# Designing a nanobody against Mcm7-like isoform X1

The target is DNA replication licensing factor Mcm7-like isoform X1, from Neoptera.

Target sequence: MSKASLATSQPTVRGQTVFDRIFNTIQQFAGTNKVVKLAEVREQCASKGFGPDLIEECIESYEELNVWQVNQARTTLTFV

Starting nanobody, numbered sequentially along the chain: EVQLVESGGGLVQAGGFLRLSCELRGSIRSLLAMAWFRQAPGKEREFVAGMSYKITYAEFVKGRFTISRDNAKSTVYLQMSSLKPEDTAIYFCARRRPLDLGNGPEAFAYWGRGTQVTVSS

Co-folded model of the target and the binder:
């Protein structure tokens, strides 16, 4: 089955989706590491000018989609 | 999975106040994806207010309602003031689909049962 319904229904904010830009920032920061500290993820994204609420919304969105897992204490992010 | 439980609705006189509550149950997640909608009889469900990366209000709110959150209680609130008879509706709590920043009903995957607000003149 496809993800067409999710992709076609997603509104565009600031051109390319802002979530794409945050995701790319996190992925580039992680490099080949499967586990990263969320404090560092937040700092890296903030240095690019993203607001803290938007960063958290992005982290949670991809967590809900099972792209990564976040521990219960919300201190580490592990790519699936 | 995710369960949304609204409360706080009721009957109130025009000009009055109500505070609606929506508790997010089932997982410990932030409340950033949460919003309020309403639906009057015979009308389509319409956006009222949303959290997201910035708080957004529908134009008809005109400063009368305030959305807020209490992360410790996993609860989002809608403080309603200066209520008018035209605010009479079922008010729904909703949570956006992952990666969705839209405010239309199609952007929302989870919905509560709703709570009735009736404003008498």

All structures and outcomes here are computed, and none has been checked by experiment.

## Step 1: Leu99Pro and Leu101Gly

Both replacements fall in the nanobody's CDR3. Leu99 packs against target Phe19, Ser61, Tyr62 and Leu65 and makes a backbone hydrogen bond to Ser61, while Leu101 also leans on Phe19.

The variant is far inferior by the score, with no reliable pose. Proline constrains the backbone and glycine has no side chain, so together they probably dismantle a hydrophobic contact.

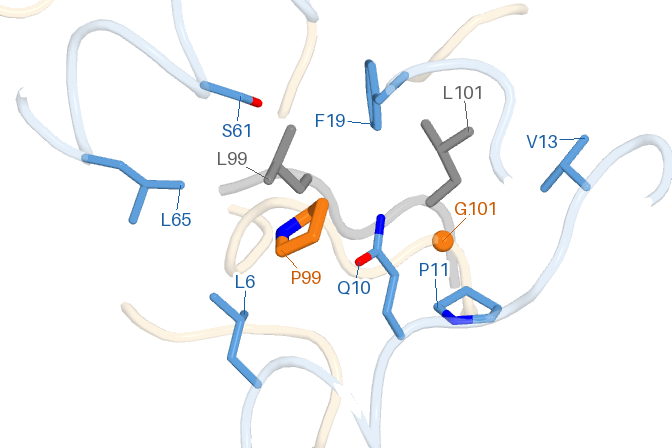
Leu99Pro and Leu101Gly, superposed on the earlier pose near target Phe19, Ser61 and Leu65, with old side chains gray, new ones orange and target residues blue. The close-ups each come from a single predicted structure, whose polar contacts are dashed; the discussion ignores those that don't recur across predictions.

## Step 2: Leu99Tyr

Binder Leu99 now changes alone, to tyrosine, where it meets target Phe19, Ser61, Tyr62 and Leu65.

By the score this is far inferior, and the nanobody cannot be placed with confidence. The site seems to need a particular shape, which a long, flat ring with a hydroxyl does not supply.

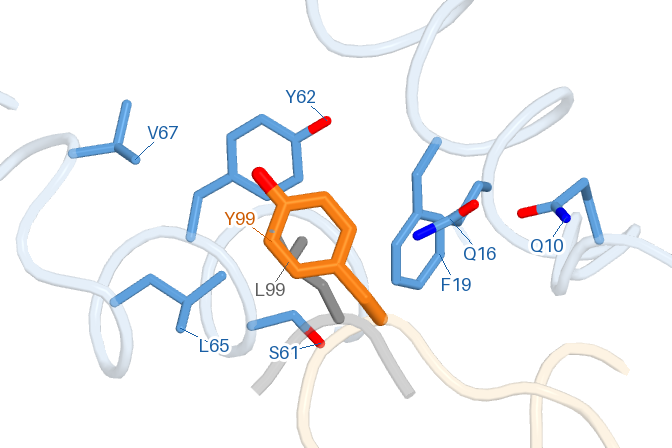
Leu99Tyr with target Phe19, Ser61, Tyr62 and Leu65.

## Step 3: Ser30Thr and Leu101Lys

In CDR1, Ser30 makes hydrogen bonds to target Glu60, one involving backbone. It becomes threonine, and Leu101, against target Phe19, becomes lysine.

The pair is inferior by the score and yields no dependable pose. A charge beside the phenyl ring could be responsible, as could threonine's extra methyl near Glu60.

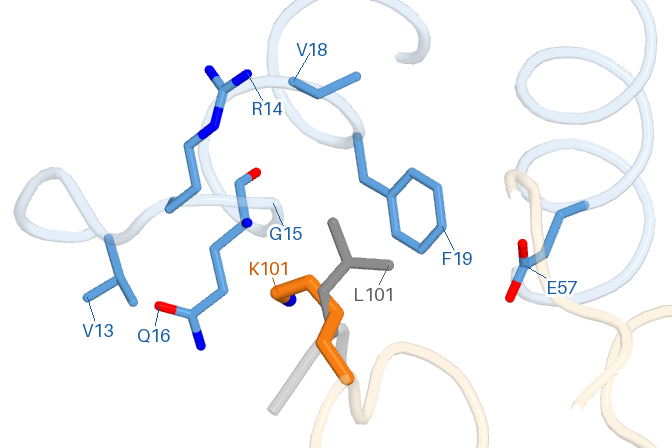
Leu101Lys with target Val18, Phe19 and Glu57.

## Step 4: Leu32Ser and Lys54Arg

Leu32 in CDR1 rests against the target's acidic Asp53, Glu56 and Glu57. Lys54 in CDR2 has no lasting contact.

The score is essentially unchanged, and the starting sequence remains the working design. Ser32 only grazes Asp53 and Glu57, and Arg54 stays unengaged. Leucine's packing may be dispensable here, unless the second replacement offsets its loss.

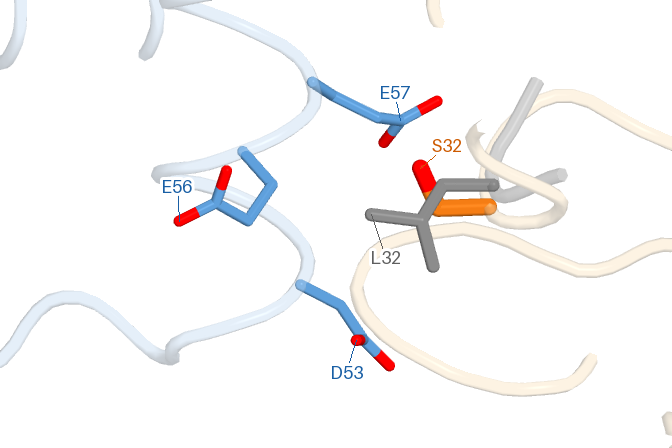
Leu32Ser with target Asp53, Glu56 and Glu57.

## Step 5: Leu31Val and Lys54Leu

Neither binder residue, Leu31 in CDR1 or Lys54 in CDR2, touches the target consistently.

This variant is superior by the score and becomes the working design. The pose shifts, yet neither Val31 nor the binder's new Leu54 finds a steady partner. The effect may be indirect, through the loops, but the contacts do not explain it.

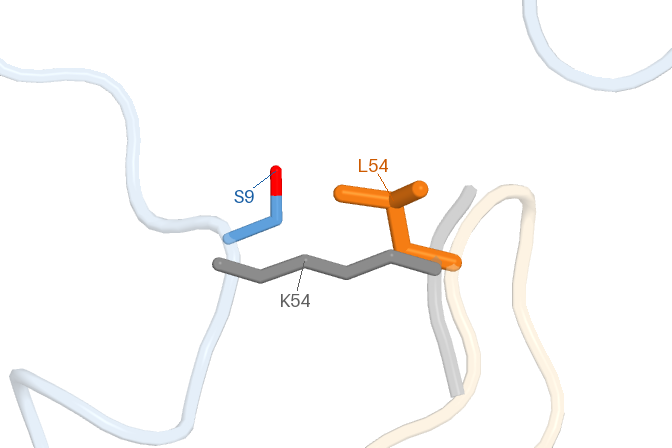
Lys54Leu near target Ser9, with the two binders superposed.

## Step 6: Arg29Ser and Leu99Tyr

Arg29 in CDR1 lies against target Arg74, bringing like charges together. Binder Leu99 still nestles among target Phe19, Ser61, Tyr62 and Leu65.

The result is far inferior by the score, without a credible pose. Any relief of repulsion is probably masked by Tyr99, which was very costly on its own in step 2.

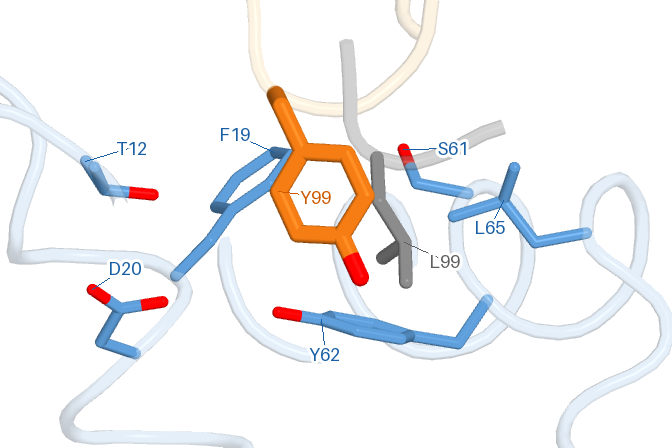
Leu99Tyr with target Phe19, Asp20, Tyr62 and Leu65.

## Step 7: Leu32Thr and Leu99Thr

Two binder leucines become threonine: Leu32, now touching target Asp53, and Leu99, at the patch around target Phe19 and Leu65.

The score rates this far inferior, and the placement is uncertain. A short, polar side chain at 99 is the likelier cause, since serine at 32 was tolerated, though neither replacement is isolated.

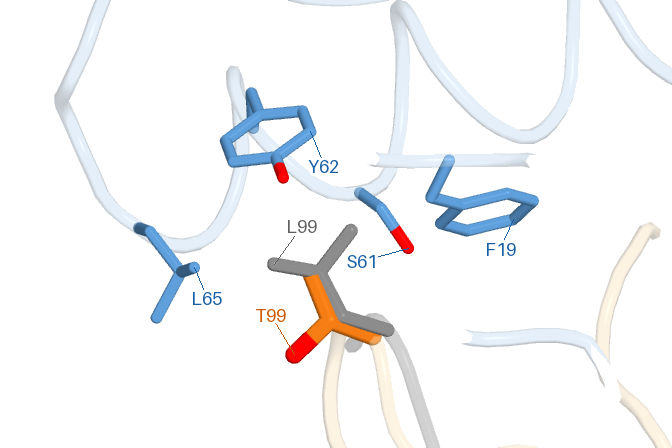
Leu99Thr with target Phe19, Ser61, Tyr62 and Leu65.

## Step 8: Leu101Met and Ala107Ser

Both positions are in CDR3, where Leu101 contacts target Phe19 and Ala107 has no regular partner.

The combination is superior by the score, and both replacements enter the working design. Met101 keeps the Phe19 contact, while Ser107 makes no steady one. Binder Leu99 regains its backbone hydrogen bond to target Ser61, and binder Ser30 loses its backbone bond to Glu60. Flexible, nonpolar methionine may settle well against the ring, but the credit belongs to the pair.

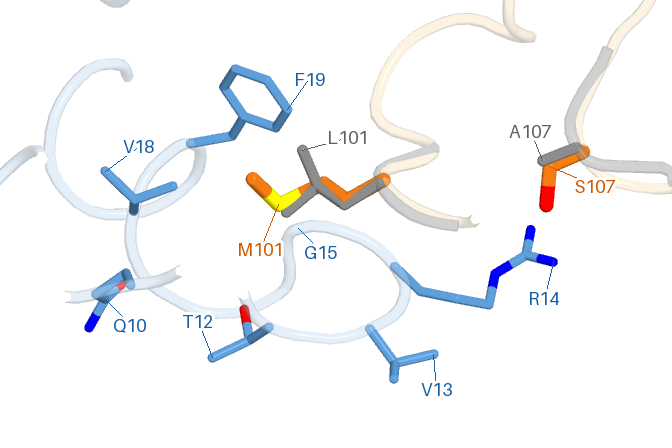
Leu101Met and Ala107Ser with target Val13, Val18 and Phe19.

## Step 9: Tyr53Val and Arg95His

Tyr53 in CDR2 covers target Asp53 and Leu54 and makes a backbone hydrogen bond to Glu57. Arg95 in CDR3 forms salt bridges with target Glu60 and Glu64.

By the score the variant is far inferior, and no trustworthy pose emerges. Valine offers much less surface, and histidine is shorter than arginine and mostly neutral, so either loss could be decisive.

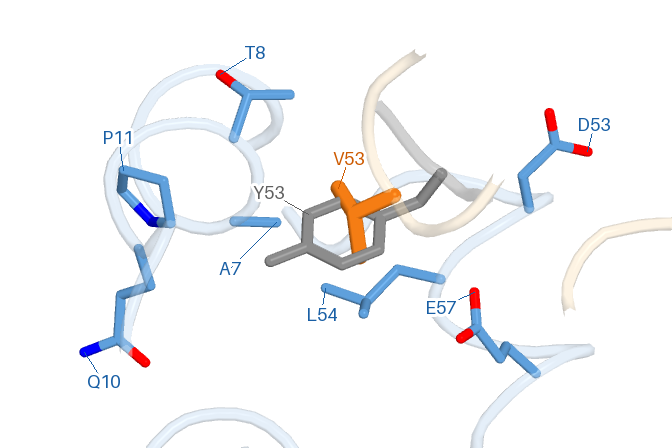
Tyr53Val, superposed on the earlier pose, with target Asp53, Leu54 and Glu57.

## Step 10: Leu32Tyr

Binder Leu32, currently against target Asp53 and Glu57, becomes tyrosine.

This is inferior by the score. Tyr32 hydrogen-bonds to Asp53 and packs against it and Glu56, but binder Ser52 loses its hydrogen bond to Glu57 and binder Tyr53 its packing with Asp53. The ring appears to gain its contacts at CDR2's expense.

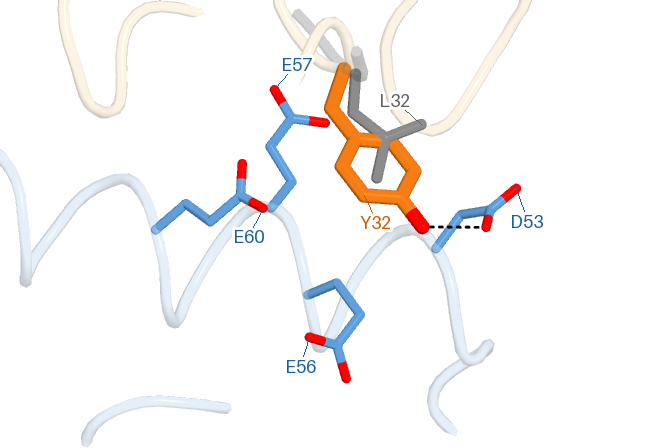
Leu32Tyr with target Asp53, Glu56, Glu57 and Glu60.

## Step 11: Leu32Asp

The same binder leucine, beside target Asp53 and Glu57, is exchanged for aspartate.

The score marks it as far inferior, with no convincing pose. Repulsion is the natural inference, as a carboxylate now faces an acidic stretch of helix.

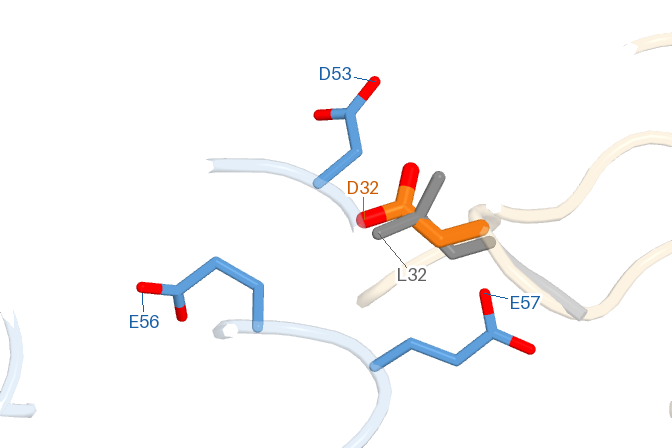
Leu32Asp, superposed on the earlier pose, with target Asp53, Glu56 and Glu57.

## Step 12: Pro98Ser

Pro98 in CDR3 sits against target Ser61, Glu64 and Leu65.

Serine here is far inferior by the score, and the pose becomes unreliable. The proline ring probably both supplies nonpolar surface and stiffens the loop that presents binder Leu99.

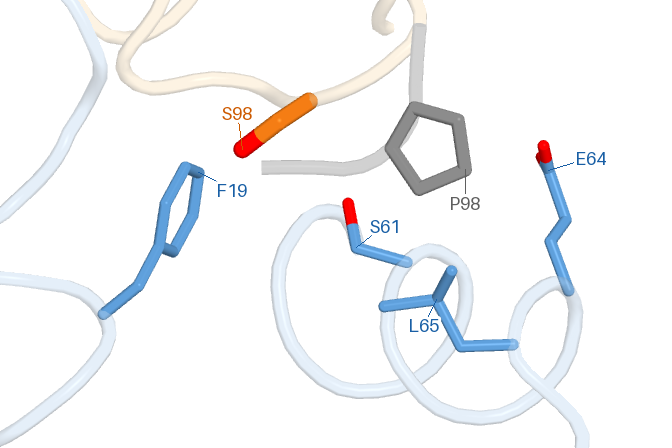
Pro98Ser, superposed on the earlier pose, with target Ser61, Glu64 and Leu65.

## Step 13: Arg96Tyr and Leu99Arg

In CDR3, Arg96 only brushes target Glu57, whereas Leu99 packs into the patch around target Phe19 and bonds to Ser61 through backbone.

The variant proves far inferior by the score and has no well-defined pose. A charge in that largely nonpolar site is the likely problem, although Tyr96 may contribute.

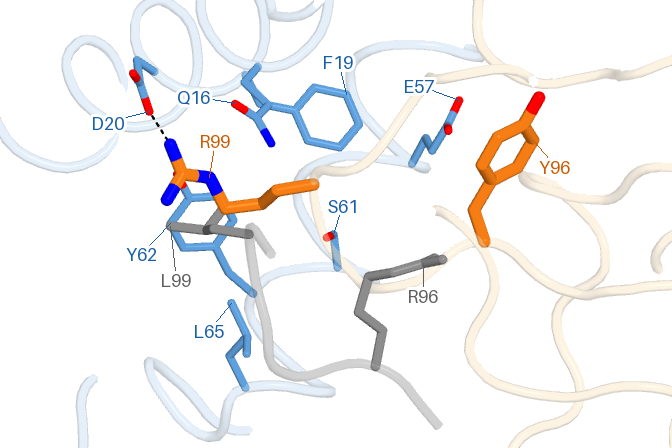
Leu99Arg and Arg96Tyr with target Phe19, Glu57, Tyr62 and Leu65.

## Step 14: Ile28Arg and Pro98Asp

Ile28 in CDR1 touches target Glu64, as does binder Pro98, which also meets Ser61 and Leu65.

Together the replacements are far inferior by the score, leaving the placement in doubt. Losing proline was very costly in step 12, and aspartate would add a negative charge near Glu64. Arg28 cannot be judged separately.

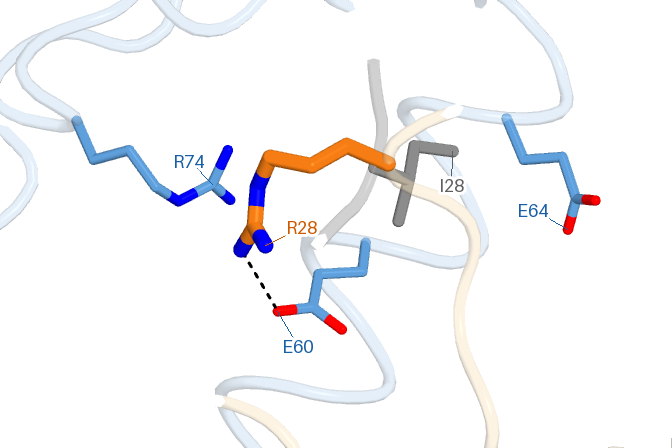
Ile28Arg with target Glu60, Glu64 and Arg74.

## Step 15: Leu32Val and Tyr110Phe

Binder Leu32 contacts target Asp53 and Glu57, while Tyr110 in CDR3 has no persistent contact.

The score finds this inferior. Val32 touches the same two residues and Phe110 remains unengaged, but the pose shifts and binder Ser52 loses its hydrogen bond to Glu57. That loss, also seen with Tyr32, may matter, though either replacement could cause it.

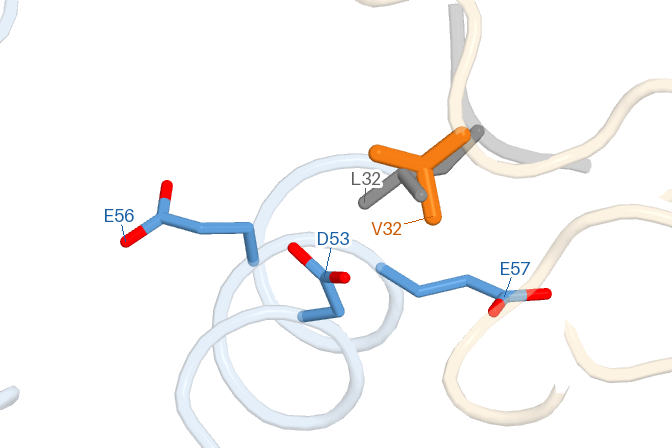
Leu32Val with target Asp53, Glu56 and Glu57.

## Step 16: Leu54Gln and Arg95Asn

The binder's Leu54 has no stable target contact, while its Arg95 pairs with target Glu60 and Glu64.

The outcome is far inferior by the score, with no secure pose. As in step 9, removing the long cation at 95 is a plausible cause, but again a second replacement accompanies it.

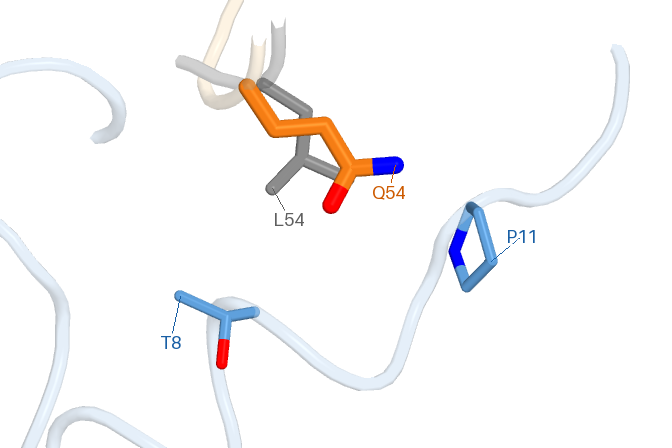
Leu54Gln, superposed on the earlier pose, with target Thr8 and Pro11.

## Step 17: Ala33Gly

Ala33 in CDR1 makes only glancing contact with target Glu57.

Glycine is superior by the score and joins the working design. It too just grazes Glu57, while binder Ile28 loses its packing with target Glu64 and binder Arg95 its salt bridge to that residue. The contacts do not account for the gain; extra room or backbone freedom is one possibility.

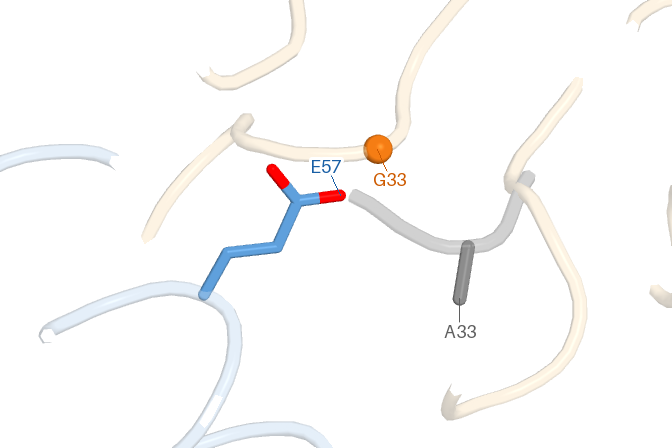
Ala33Gly beside target Glu57.

## Step 18: Ser30Asp and Ser52Gly

Two binder serines change: Ser30, hydrogen-bonded to target Glu60, and Ser52 in CDR2, hydrogen-bonded to target Glu57.

Judged by the score, the variant is far inferior, and its pose is unresolved. Both hydroxyls are gone, and Asp30 would probably repel its former partner.

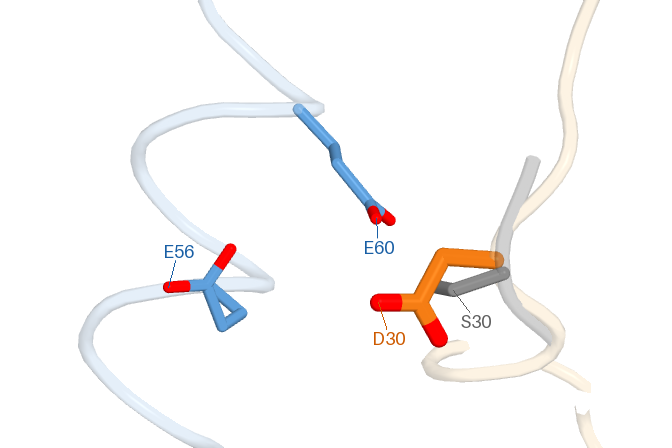
Ser30Asp, superposed on the earlier pose, with target Glu56 and Glu60.

## Step 19: Leu32Arg

Binder Leu32, still against target Asp53 and Glu57, becomes arginine.

It is inferior by the score. Arg32 forms salt bridges with Asp53 and Glu60 and packs along Glu56 and Glu57. The pose shifts, restoring the contacts of binder Ile28 and Arg95 with Glu64. However, binder Ser52 and Tyr53 lose their hydrogen bonds to Glu57, and framework Arg69 loses its salt bridge to Asp53. The added charge seems to displace a more favorable network.

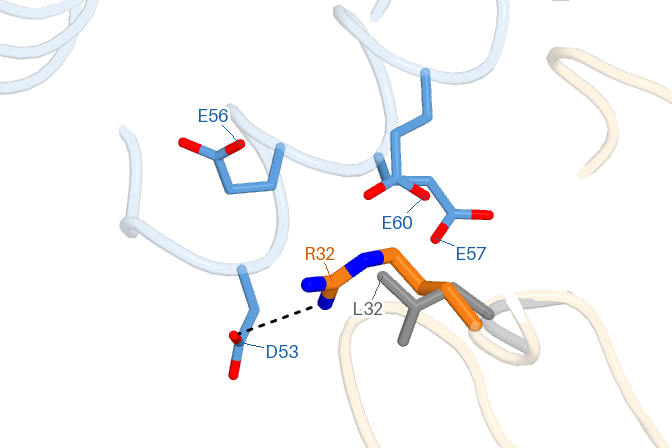
Leu32Arg with target Asp53, Glu56, Glu57 and Glu60, the two binders superposed.

## The resulting design and what the target favors

The best design comes from step 17 and carries Leu31Val, Ala33Gly, Lys54Leu, Leu101Met and Ala107Ser. It is far superior to the start by the score, and its predicted interface is moderately confident.

Final sequence: EVQLVESGGGLVQAGGFLRLSCELRGSIRSVLGMAWFRQAPGKEREFVAGMSYLITYAEFVKGRFTISRDNAKSTVYLQMSSLKPEDTAIYFCARRRPLDMGNGPESFAYWGRGTQVTVSS

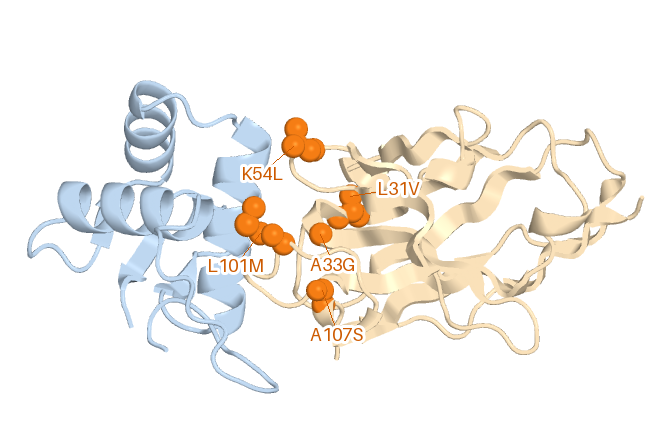
The whole final complex, target pale blue and binder pale orange, with side chains that differ from the start as orange spheres.

The predictions favor nonpolar CDR3 side chains against the helical patch formed by target Val18, Phe19, Ser61, Tyr62 and Leu65. Binder Pro98 and Leu99 are central, and every variant altering either is far inferior. At 101 they lean toward a flexible hydrophobic residue such as methionine, which reaches Val18 and Phe19 in the final model.

Along the target's acidic helix, they favor hydrogen-bonding groups and well-placed cations: binder Ser30 and Arg95 for Glu60, Ser52 and Tyr53 for Glu57, and Arg69 for Asp53. Tyr53 also provides a broad surface against target Asp53 and Leu54. Binder position 32 does best with leucine, or possibly serine, and the gains come from replacements that largely preserve this network.

The predictions argue against acidic side chains facing that helix, charges in the hydrophobic patch, an aromatic ring at 99, and bulky residues at 32 that win contacts by costing their neighbors theirs.